# Tuning a minibinder against a STAS domain-containing protein

The target is a STAS domain-containing protein from Nitrospirillum amazonense.

Target sequence: MPKSSNDDVGKVVFEGARTLRNAEETHAALLSAMKAHAVLEIDCGALDEVDISFVQLLLAARKSARDAQRVLKLAQPVSGPLRDTLHRGGFLMTAELAAGVPAPADQTTDSDFWLHTEAR

Starting binder sequence: SEEEEIEELIKELEELIKLIEEEAKRRPPRKRYREFVRAALRFAKQFLKEVKEKGESAELIKKFIFLLKIVLKEIEN

Here is the predicted structure of the unmutated complex.
Amino acid sequence: MPKSSNDDVGKVVFEGARTLRNAEETHAALLSAMKAHAVLEIDCGALDEVDISFVQLLLAARKSARDAQRVLKLAQPVSGPLRDTLHRGGFLMTAELAAGVPAPADQTTDSDFWLHTEAR
Amino acid sequence: SEEEEIEELIKELEELIKLIEEEAKRRPPRKRYREFVRAALRFAKQFLKEVKEKGESAELIKKFIFLLKIVLKEIEN
Repeated sequence: MPKSSNDDVGKVVFEGARTLRNAEETHAALLSAMKAHAVLEIDCGALDEVDISFVQLLLAARKSARDAQRVLKLAQPVSGPLRDTLHRGGFLMTAELAAGVPAPADQTTDSDFWLHTEAR
Repeated sequence: SEEEEIEELIKELEELIKLIEEEAKRRPPRKRYREFVRAALRFAKQFLKEVKEKGESAELIKKFIFLLKIVLKEIEN
């Protein structure tokens, strides 16, 4: 029997509250998963409370993964409390650009990370 | 006292915010990095404002300082 072909693709599921109060646990989970997997999918669909600390940790993990030439992505476009937190924080500005005005050449590519707005 | 501890923690937080600002200016960020730095500074300044206006436990301020140290490490690399 072949082993699972997805050994290099990990999944981390964050549920419940992900806030400053448990930021150290969130950071440790991301760090551990990134060490274990060349491609990491993060599922945030079951969160019921998020603050900007979680956003900061995801962005730091994304940069760290990129520096180590690993892939970190979200399992689906942001929704629920994470989306609300990103909206209040001003992270979701490129949604208006989908109306046919291309992003500037210096692009805030983080909207692709959050919203899956590009097919690449 | 806890009030004295909180004042020291606030000073450390202010110093970290300043260090992040200085490192970002000294080392121009890549374009896709800019949102990370901007978000970090916005969040830190808002947290500091809320601590000064509404108060916050020393424990949570320490956790925020931990978060900002992670941010600073990523900016320096």

Every structure and every judgment about binding here comes from computation, with no laboratory measurement behind it.

## The nonpolar contacts around target S53

The first design makes the binder mutation F43→A in the starting sequence, which is the reference until something improves on it. F43, on helix 2, rests against target I52 and S53. The mutation is expected to reduce affinity. No reliable bound structure emerges, but alanine probably leaves empty space where the ring sat.

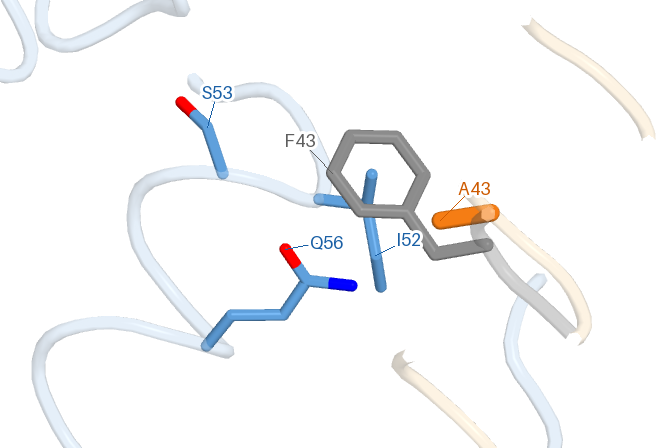
F43→A, with the old side chain in gray, the new one in orange, and target I52, S53 and Q56 in blue. Each close-up shows one of several predicted models, with close polar atoms joined by dashes; the description keeps to bonds found in a majority of the models.

On binder helix 3, L67→A shortens a leucine that touches target S53, Q56 and L57. This is predicted to be very harmful, and the binder's placement becomes uncertain. A methyl group likely cannot fill the leucine's space.

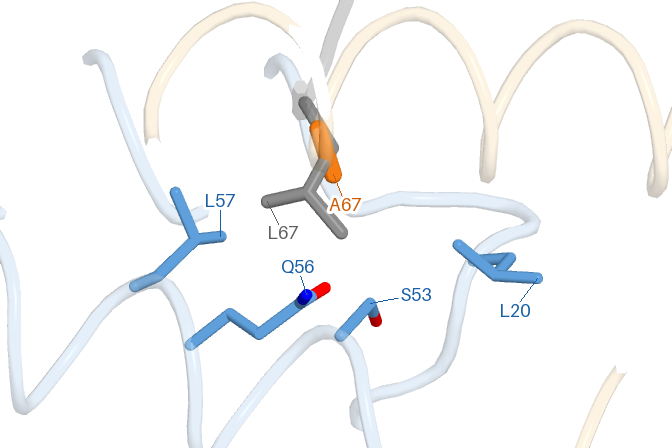
L67→A beside target L20, S53, Q56 and L57.

L67→R offers the same target residues a long, charged side chain. Affinity is expected to fall sharply, again without a dependable model of the complex. Burying a charge in this largely nonpolar patch is probably costly.

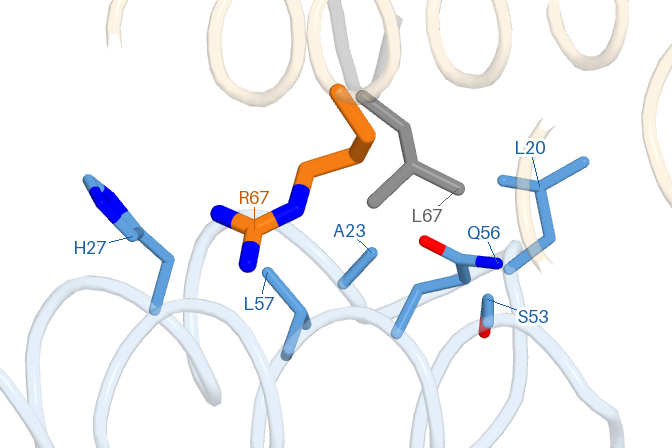
L67→R, overlaid on the reference pose, with target L20, A23, H27, S53, Q56 and L57.

## Helix 2 beside target G89

R42→E reverses the charge of a binder residue that hydrogen-bonds to the backbone of target G89. The mutation is expected to enhance affinity greatly, and this design becomes the reference. E42 has no lasting contact with the target, so its own contacts do not explain the gain. Binder R38 now bonds to G89, and glutamate one helical turn away may help position it.

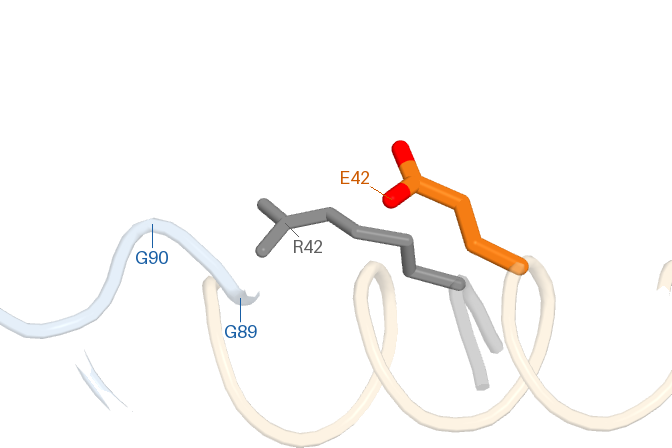
R42→E near target G89 and G90.

R38→N replaces the binder arginine that now reaches the G89 backbone. The change is predicted to be strongly harmful. N38 makes no persistent target contact, and binder R32 stops packing against target R66. Asparagine can donate hydrogen bonds, but is probably too short to deliver one here.

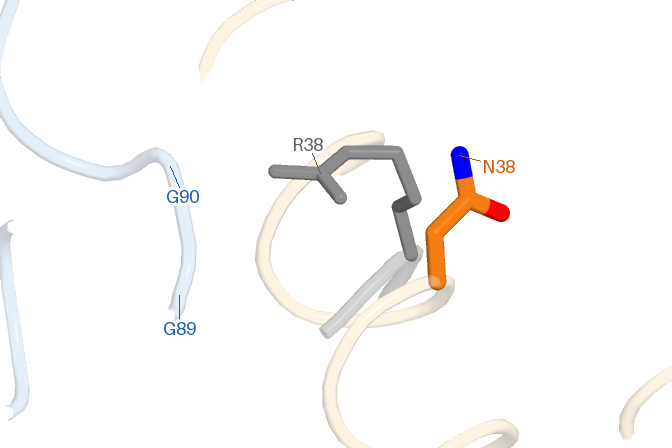
R38→N near target G89 and G90.

## Helix 3 along target L20 and E24

Binder K63 lies against target L20 and R21 and forms a salt bridge with target E24. K63→R, which keeps the positive charge, is expected to reduce affinity substantially. The complex cannot be modelled with confidence, but arginine's broad, flat tip may fit poorly where lysine's small one fits well.

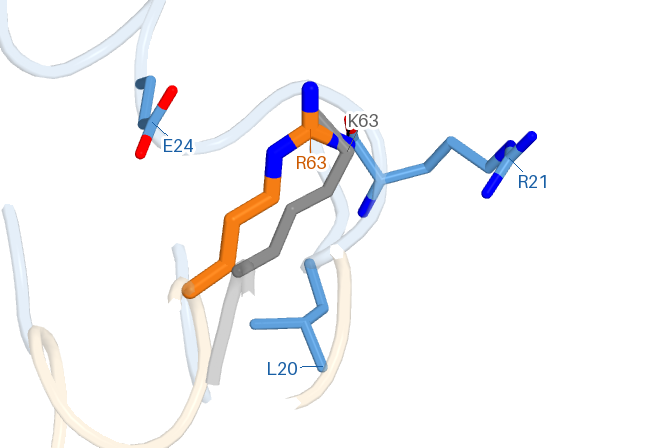
Binder K63→R with target L20, R21 and E24.

Next door, F64→N exchanges a ring that touches target L20 for a small amide. A large loss of affinity is predicted, with no clear binding arrangement. The target leucine probably needs a nonpolar partner.

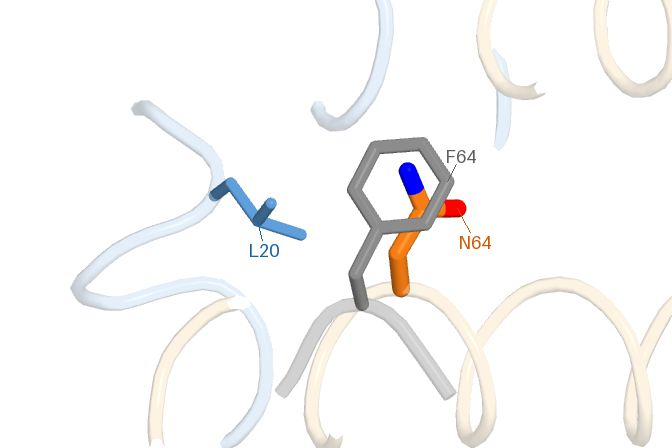
F64→N beside target L20.

L67→T puts a short, branched, polar residue where the reference leucine meets target L20, S53, Q56 and L57. It is predicted to be very harmful. T67 keeps S53 and L57 and hydrogen-bonds to Q56, which binder V71 now also touches, but it loses L20. Together with alanine and arginine, this suggests that the site needs leucine's nonpolar bulk, for which a hydrogen bond is no substitute.

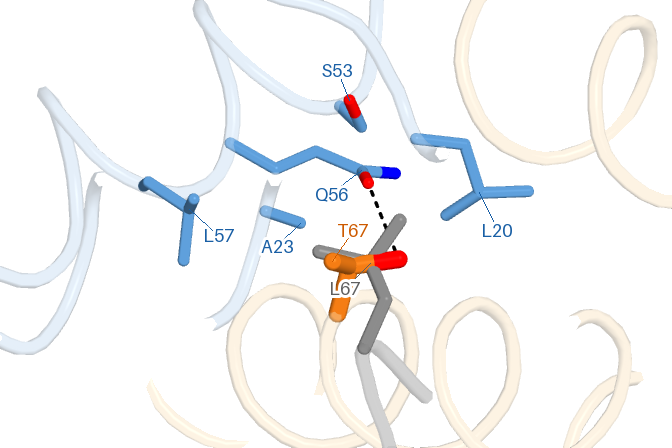
L67→T among target L20, A23, S53, Q56 and L57.

Binder F66 leans on target E24 and H27, and F66→I keeps it hydrophobic while removing the ring. This is expected to reduce affinity greatly. The resulting pose is unreliable, though a flat ring plausibly covers these residues better than a branched chain does.

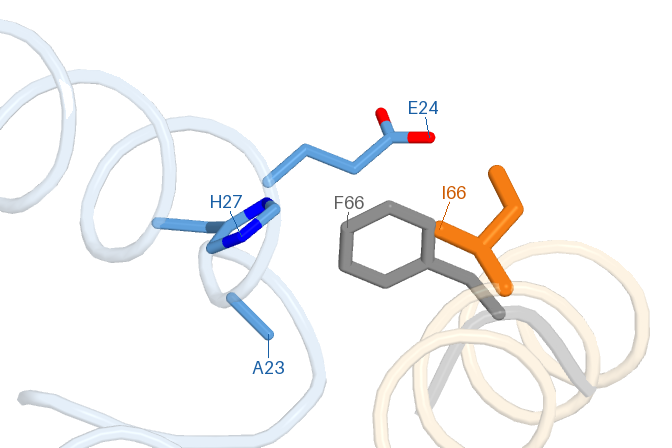
F66→I with target A23, E24 and H27.

## Helix 2 across target Q56 and G89

F36→Y adds a hydroxyl to a binder ring that contacts target Q56 and L59. The prediction is a steep drop in affinity. Tyrosine touches the same residues, so the contacts leave this unexplained. Its hydroxyl may be crowded or lack a partner.

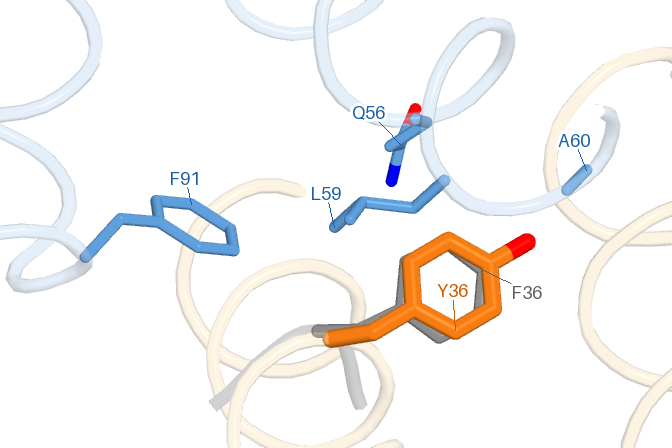
F36→Y with target Q56, L59, A60 and F91.

Binder A40 only grazes target Q56, and A40→S gives it a hydroxyl. This is predicted to be highly harmful. S40 hydrogen-bonds to Q56 and binder V71 gains contact with it, but binder R32 loses its packing against target R66, as does binder K63 against target L20. Accommodating serine may shift the binder at the expense of distant contacts.

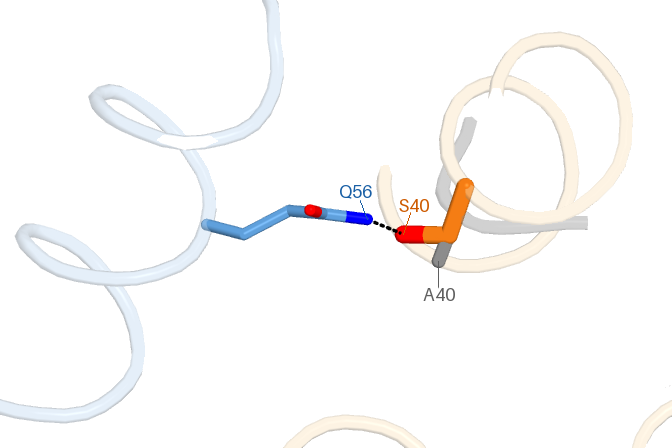
A40→S beside target Q56.

R38→Q tries a longer amide than asparagine in place of the arginine bonded to target G89. Affinity is expected to be much reduced. Q38 finds no stable target partner, and the salt bridge from binder K63 to target E24 disappears. Both amides apparently lack the reach or charge needed here.

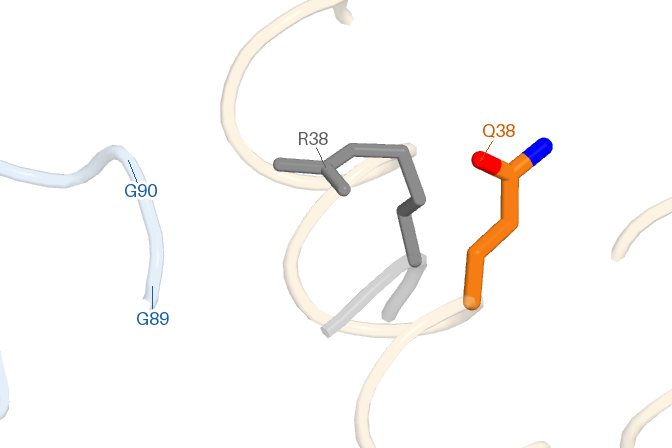
R38→Q near target G89 and G90.

A40→G removes the methyl group that brushes target Q56. The mutation is predicted to be helpful, making R42→E + A40→G the reference. G40 still hardly meets Q56, so no new contact accounts for the gain. Given the serine result, less bulk may let the helix settle more comfortably.

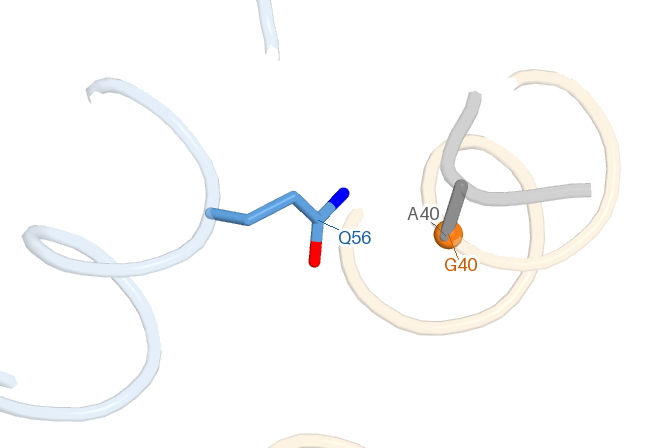
A40→G beside target Q56.

## The loop beside target R66

Binder R32, in a loop, packs against target R66, bringing like charges together. R32→D makes the binder residue negative and is expected to reduce affinity. D32 forms a salt bridge with R66, but binder R30 now lies near that same positive charge. Binder E74 also loses its backbone hydrogen bond to target K63, although it escapes the like charge of target D67. These rearrangements may cost more than the bridge gains.

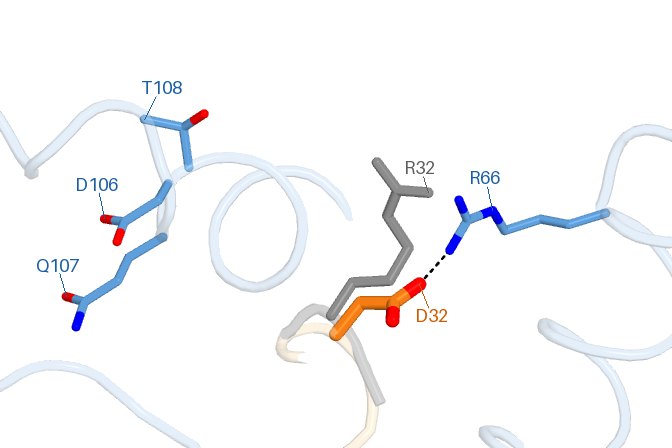
R32→D with target R66, D106, Q107 and T108.

## Helix 3 at target H27 and R21

I70→Y places a large aromatic residue where the binder touches target H27. It is predicted to be severely harmful, and no trustworthy pose is found. Tyrosine may be too big for the space.

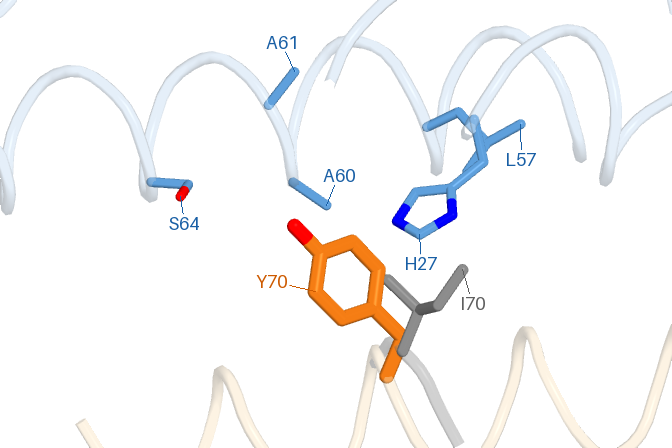
I70→Y with target H27, L57, A60, A61 and S64.

L60→I moves the branch point of a binder side chain resting on target L20 and R21. The swap is predicted to be harmless but brings no gain, so the reference keeps leucine. I60 touches only R21, while binder R32 comes near the like-charged target R62. The L20 contact seems dispensable at this position.

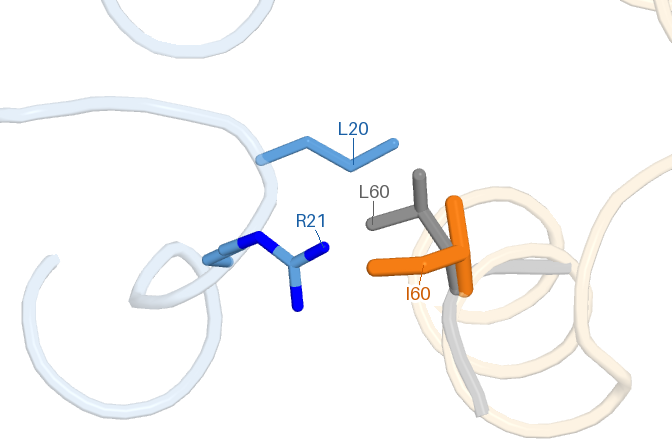
L60→I beside target L20 and R21.

## Helix 2 and the loop near target F91 and R66

In the reference, binder F36 contacts target Q56, L59 and A60 and makes a backbone hydrogen bond to Q56. F36→T is expected to reduce affinity markedly. The hydrogen bond survives, but the packing shrinks to L59 alone. Taken with tyrosine, this suggests a need for a large, wholly nonpolar side chain.

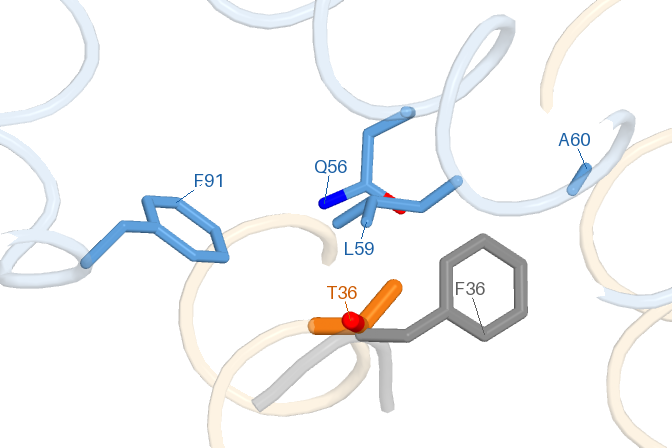
F36→T with target Q56, L59, A60 and F91.

A39→S adds a hydroxyl to a binder alanine that sits against target F91. It is expected to enhance affinity and joins the reference. S39 keeps the F91 contact and hydrogen-bonds to target Q56. Unlike serine at position 40, it appears to reach Q56 without disturbing other contacts.

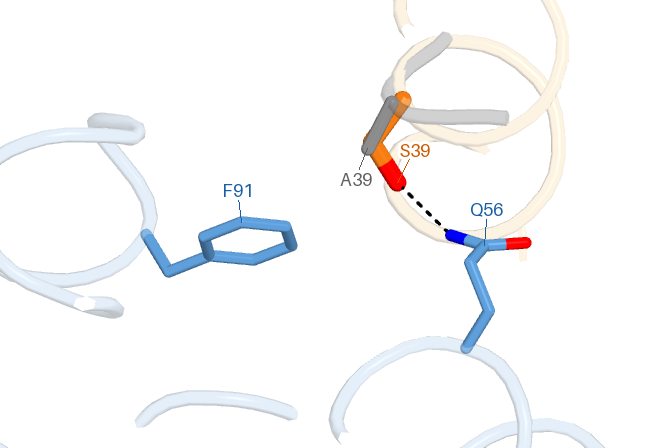
A39→S with target Q56 and F91.

R32→A removes both the binder loop's packing against target R66 and the charge repulsion at that contact. Predicted affinity is about unchanged, and the reference keeps arginine. A32 touches target Q107 instead, so the gains and losses may roughly cancel.

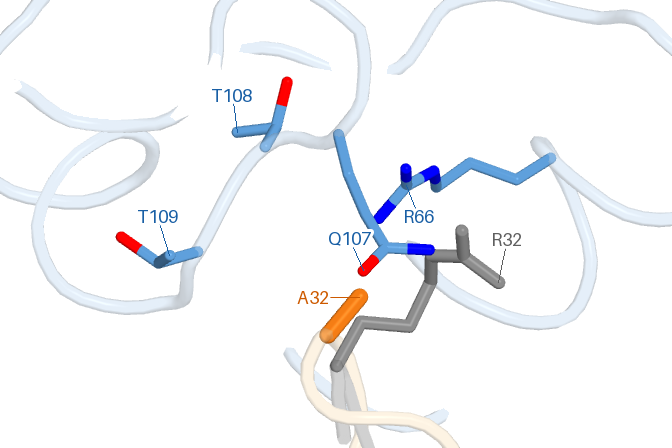
R32→A with target R66, Q107, T108 and T109.

## The whole interface

The best design carries R42→E + A40→G + A39→S. Its interface is modelled with confidence, and its affinity is expected to be far above that of the starting binder.

Final binder sequence: SEEEEIEELIKELEELIKLIEEEAKRRPPRKRYREFVRSGLEFAKQFLKEVKEKGESAELIKKFIFLLKIVLKEIEN

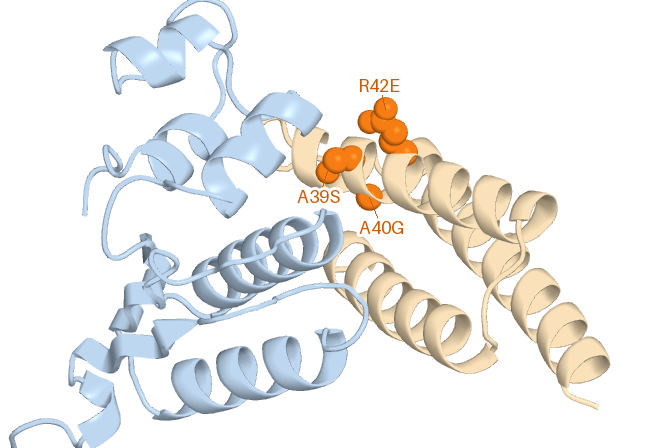
The final complex, with the target in pale blue, the binder in pale orange, and side chains that differ from the start as orange spheres.

The predictions favor a closely fitted nonpolar face spanning two binder helices. On helix 2, F36 covers target Q56, L59 and A60, while F43 covers I52 and S53. On helix 3, F64 meets target L20, L67 meets S53 and L57, and F66 and I70 meet H27. Every replacement tried at these positions lowers predicted affinity, whereas binder position 60 accepts either leucine or isoleucine.

Among the binder's polar residues, the predictions favor lysine at 63 for target E24, arginine at 38 alongside glutamate at 42, and serine at 39 for target Q56, with glycine next to it at 40. Position 32 tolerates arginine or alanine better than aspartate. The changes to avoid are shrinking the nonpolar anchors, making them polar or charged, and adding a hydrogen bond or salt bridge at the cost of existing contacts.